# Side-chain requirements of a minibinder against a HicB family antitoxin

The starting design is a 63-residue minibinder that lays its third strand alongside a strand of its target, a type II toxin-antitoxin system HicB family antitoxin from Chloroflexota.

Target sequence: MTMESVMLTARVSWDSDHFVAKVDQLPLECDGESLEEAQDQLIQMMRSWIEENDGTDTLEELLADAGFPDVAEDTELQLEFVDEPGVAE

Starting design: SPPFTVEKVSPGVYRVTYNFRVGGRWIVIEKYIIADPKYSDKAVLEYLYYESKPKYEEKEKNQ

Binder Trp26, Val28 and Glu30 pair through their backbones with target Leu77, Leu79 and Phe81. Beside this sheet, the binder's strands and helix meet a helical target surface that includes Asp40, Ile43, Arg47 and Ile50. All structures and effects on binding are computed estimates, presumably reasonable but not measured. Each mutant is made from the best design so far, the incumbent, and compared with it.

## The helical face and the paired strand

The modelled complex suggests that K59Y tightens binding. Binder Lys59 rests against target Arg47, whereas tyrosine lies against target Asp40 and Ile43 and hydrogen-bonds to Asp40. Covering this partly nonpolar patch apparently outweighs the salt bridges that binder Lys31 and Lys55 lose with Asp40. The replacement is kept.

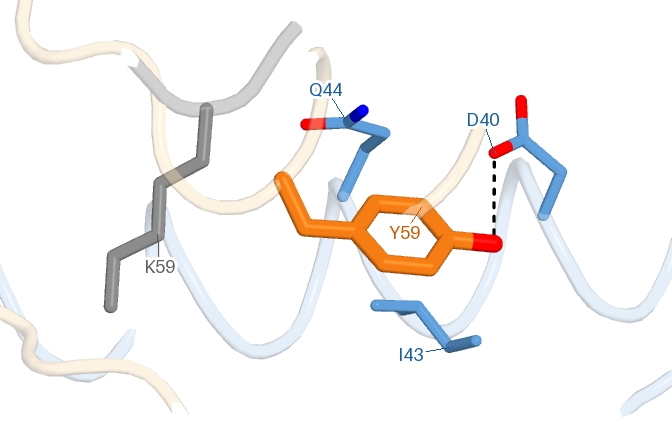
K59Y near target Asp40, Ile43 and Gln44, with the old binder laid onto the new pose; the old side chain is gray, the new one orange and the target's residues blue. The close-ups each come from a single predicted structure, whose polar contacts are dashed; only those that persist from model to model count as bonds in the text.

Under E30T, interaction with the target is predicted to be favoured. Threonine preserves the backbone pairing and still touches target Glu80, without placing a negative charge beside it. Relief of that repulsion is the likely cause, perhaps helped by threonine's preference for strands. This mutant becomes the incumbent.

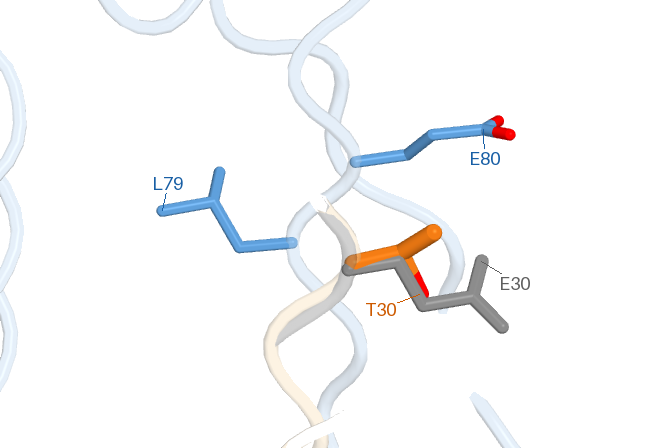
E30T beside target Leu79 and Glu80.

## Along the binder helix

Predicted binding after Y47N is essentially unchanged. Binder Tyr47 leans on Ala88 and Glu89 in the target's tail, while asparagine finds no lasting partner, so that contact seems dispensable. Tyr47 stays.

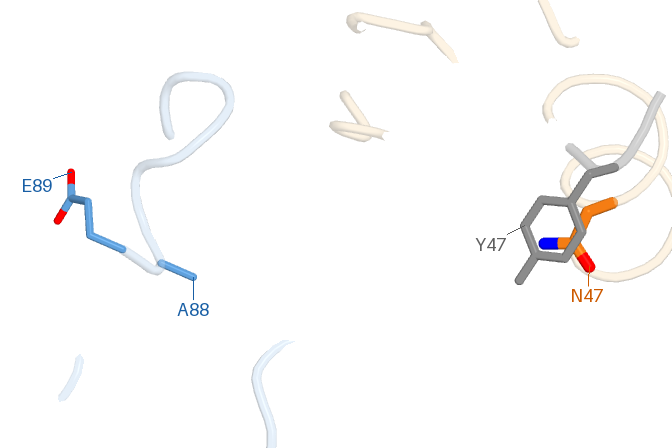
Y47N with target Ala88 and Glu89.

The Q63Y mutant is computed to bind about as strongly as the incumbent. The binder's terminal glutamine only grazes target Gln44 and Arg47, and tyrosine settles against nothing. The replacement is dropped.

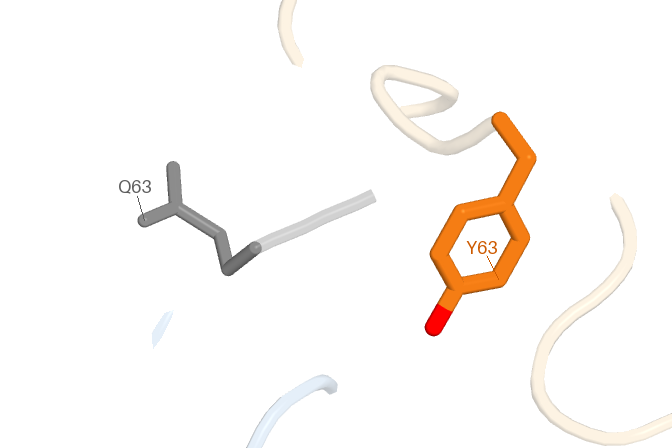
Q63Y, with the old binder laid onto the new pose and no target residue near enough to draw.

After K55G, the binder is expected to bind more loosely. Binder Lys55 forms salt bridges with target Glu36 and Asp40; with glycine these vanish and the pose shifts. Lost charge pairing may be responsible, although glycine also tends to destabilise helices. Lysine is retained.

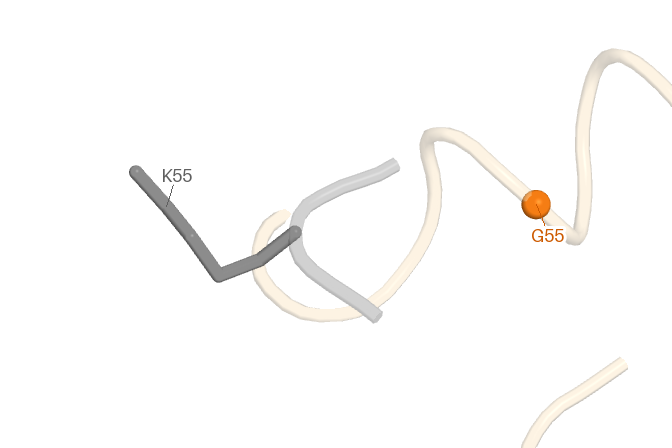
K55G, with the old binder laid onto the new pose and no target residue within drawing range.

## The binder sheet and the target's tail

Modelled in complex, the V22H mutant is seemingly no different as a binder. Histidine keeps valine's contacts with target Arg47, Ile50 and Glu51 and adds hydrogen bonds to Arg47 and Glu51, while binder Ile27 parts from target Ile50. The new bonds may only repay the cost of removing water from polar groups. Val22 remains.

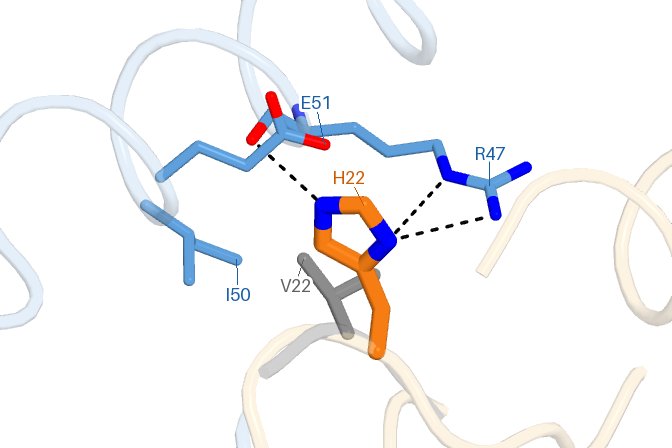
V22H against target Arg47, Ile50 and Glu51.

The model suggests that I29V, I34E and Y59F together loosen binding. Binder Val29 no longer reaches target Leu79, Glu34 loses the backbone pairing with target Gly86 and Ala88, and Phe59 gives up the hydrogen bond to target Asp40. Glu34 also brings negative charge to an acidic tail. This mutant alone cannot apportion the loss, and it is set aside.

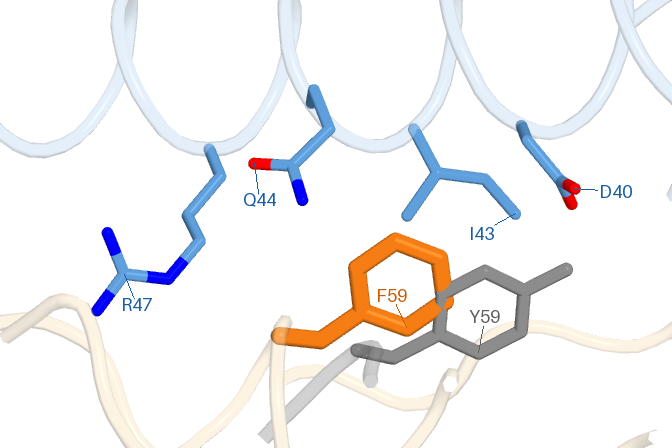
Y59F among target Asp40, Ile43, Gln44 and Arg47.

With I33W, A35I and E58G, interaction is predicted to be strongly disfavoured. Binder Trp33 touches target Pro85 instead of Ala88, and binder Ile34 and Tyr47 also let go of Ala88. Binder Ile35 has no stable contact. Gly58 removes a like charge near target Asp40 but may weaken the binder helix. These modest changes do not readily explain so large a drop. None is kept.

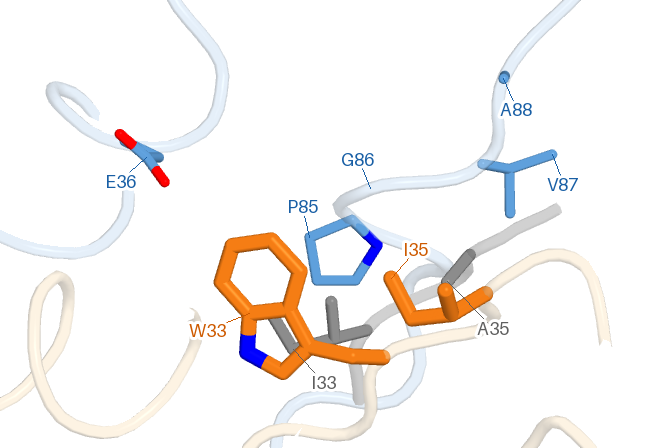
I33W and A35I with target Glu36, Pro85, Gly86, Val87 and Ala88.

Computed binding after I29V alone is about the same. Valine loses target Leu79 but still meets Ile43 and Phe81, which appears sufficient. The earlier loss involving I29V therefore probably depends on its companions. The incumbent keeps Ile29.

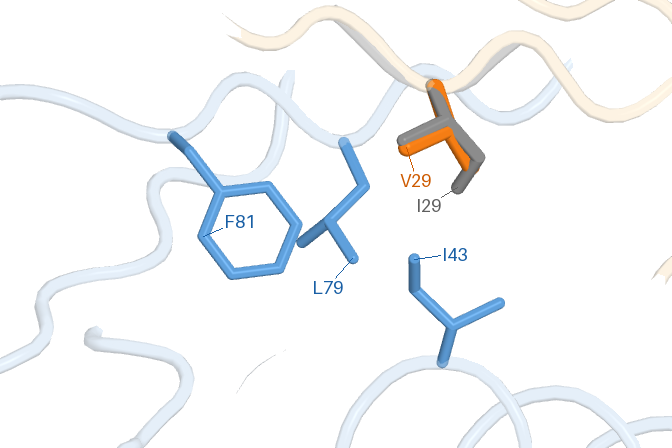
I29V with target Ile43, Leu79 and Phe81.

The mutant carrying I33E, I34R and P54R is predicted to bind more strongly than the incumbent. The isoleucines' contacts with target Pro85, Gly86 and Ala88 disappear, backbone pairing included, and binder Arg34 forms a salt bridge with target Asp83. Binder Glu33 and Arg54 have no persistent partners. Since both Glu34 and Arg34 forfeit the pairing, charge may be what distinguishes them, though neither is tested alone. All three replacements are carried forward.

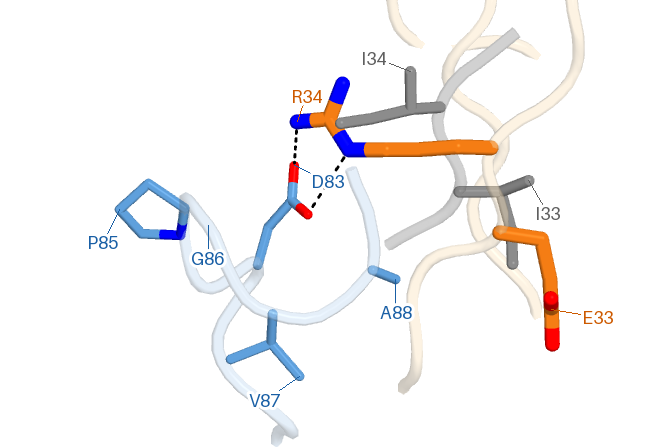
I34R and I33E with target Asp83, Pro85, Gly86, Val87 and Ala88.

## The target's helical surface and its margins

After G24R, Y32N and K55I, binding is expected to be far looser. Binder Arg24 gains a backbone hydrogen bond with target Asp54, but Asn32 loses tyrosine's hydrogen bond and packing with target Glu80. Binder Ile55 abandons the salt bridges to target Glu36 and Asp40, echoing K55G, although its share of the loss is unknown. The incumbent stands.

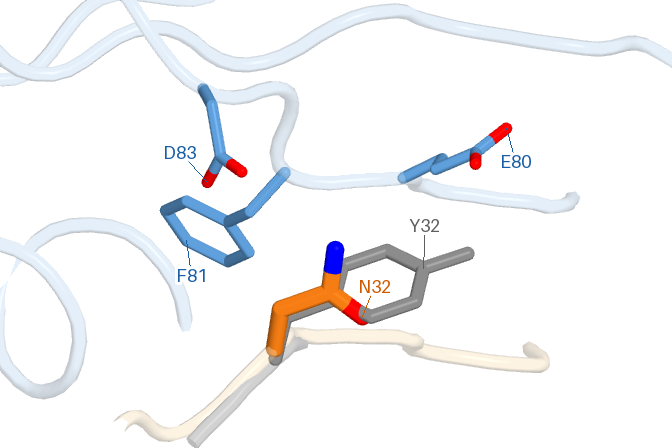
Y32N near target Glu80, Phe81 and Asp83.

In the modelled complex, the I27V, Y59D and E60V mutant appears a much weaker binder. Binder Val27 loses target Leu77, and Asp59 surrenders the ring's contacts with target Asp40, Ile43 and Gln44. The salt bridge to target Arg47 passes from binder Glu60 to Asp59, which presumably cannot compensate for the missing packing. The mutant is discarded.

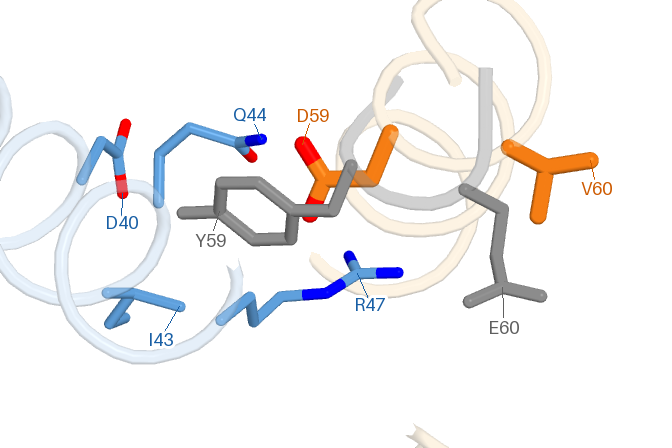
Y59D and E60V with target Asp40, Ile43, Gln44 and Arg47.

Predicted binding after E51A, Y59N and E60K is greatly reduced. Binder Ala51 removes a like charge near target Glu36, but Asn59 merely brushes target Gln44 and Arg47, and Lys60 cannot form glutamate's salt bridge with Arg47. Binder positions 59 and 60 again change together, so their effects cannot be separated. Nothing is adopted.

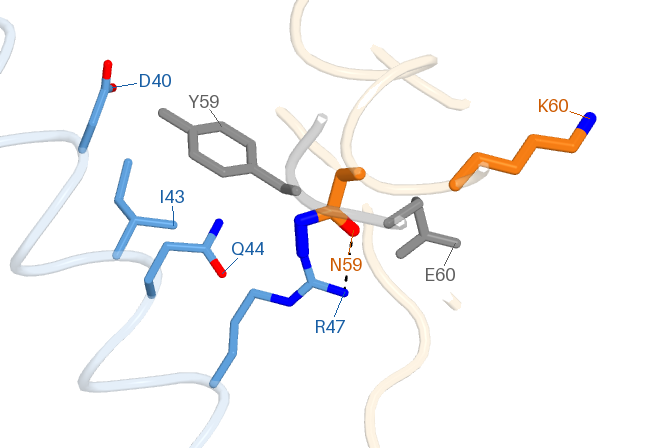
Y59N and E60K with target Asp40, Ile43, Gln44 and Arg47.

With Y59F alone, the binder is computed to hold about as firmly as the incumbent. Phenylalanine lacks the hydrogen bond to target Asp40 yet still covers Asp40 and Ile43, suggesting that the ring matters more than the hydroxyl. This leaves I34E as the main suspect in the earlier combination with I29V and Y59F, although the background differs. Tyr59 stays.

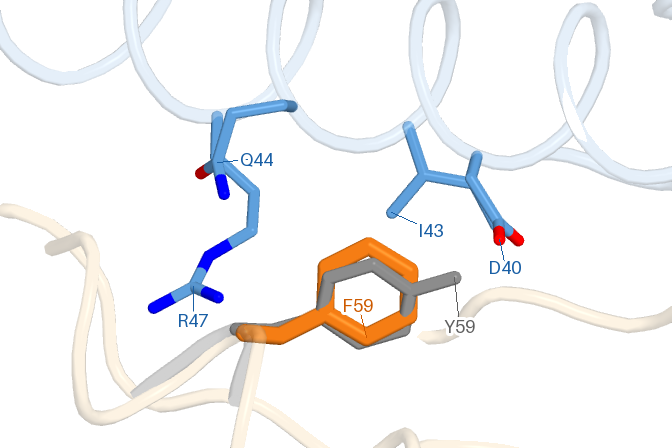
Y59F beside target Asp40, Ile43, Gln44 and Arg47.

## The paired strand and the adjoining target loop

The model suggests that V28I does not change binding. Both β-branched residues touch target Glu76 and Gln78 and pair with Leu77 and Leu79, so the extra carbon finds no new partner. Val28 is retained.

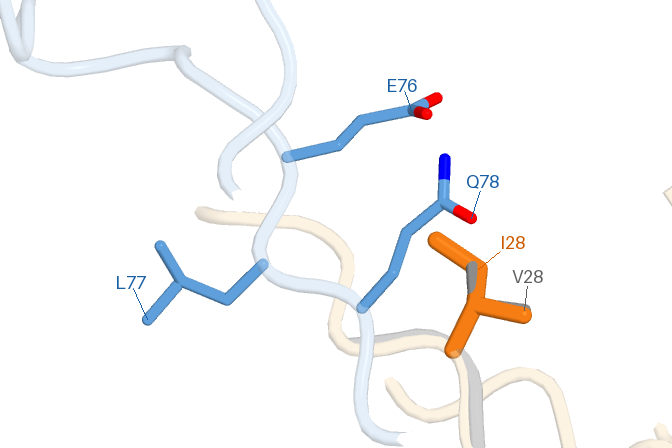
V28I alongside target Glu76, Leu77 and Gln78.

Under R25M, K31R and E51D, interaction is predicted to be largely unaffected. Binder Met25 loses arginine's salt bridges to target Asp54 and Glu60 and its hydrogen bonds to the target backbone at Ala72, Glu73 and Thr75. It still lies against target Leu59, Glu73 and Leu77 and adds Ile50, so nonpolar packing may compensate. Binder Arg31 stays on target Phe81, and Asp51 remains a like charge near target Glu36. The incumbent is unchanged.

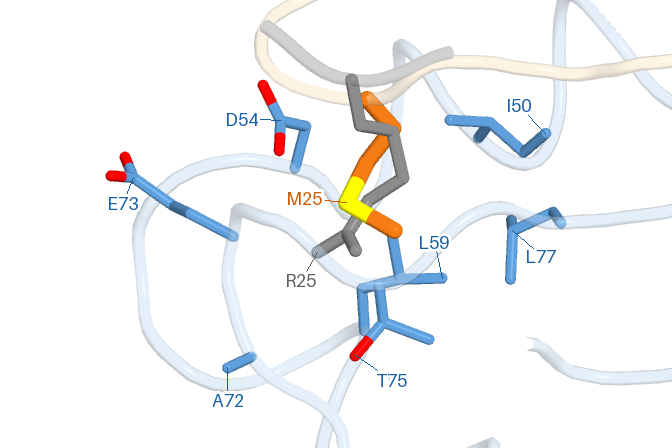
R25M with target Ile50, Asp54, Leu59, Ala72, Glu73, Thr75 and Leu77.

## The interface as a whole

The best design combines K59Y, E30T, I33E, I34R and P54R. It is predicted to bind far better than the start, with a confidently modelled interface.

Final design: SPPFTVEKVSPGVYRVTYNFRVGGRWIVITKYERADPKYSDKAVLEYLYYESKRKYEEYEKNQ

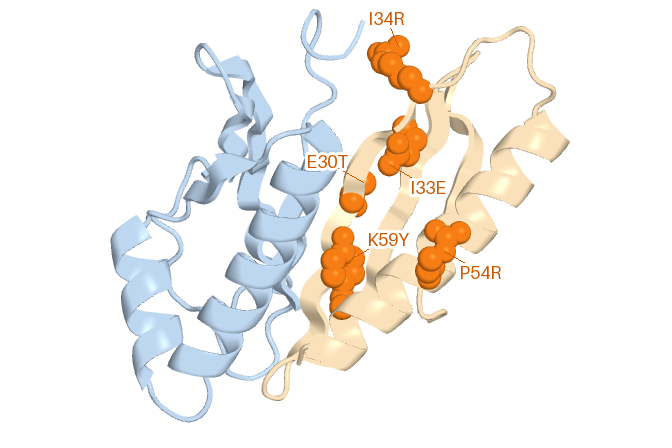
The final complex, with the target pale blue, the binder pale orange and side chains that differ from the start as orange spheres.

The predictions favour a binder that pairs positions 26, 28 and 30 with the target strand and presents nonpolar side chains at 27 and 29. The clearest preferences are an aromatic ring at 59 over target Ile43, lysine at 55 facing target Glu36 and Asp40, and neutral threonine at 30 beside target Glu80. Combined replacements give weaker support to binder Tyr32, Arg34 and Glu60, while positions 22, 25, 28, 29, 47 and 63 tolerate the alternatives tried. The models argue against acidic residues beside the target's acidic strand, and probably at binder position 34, as well as glycine in the binder helix and small polar residues in place of the ring at 59.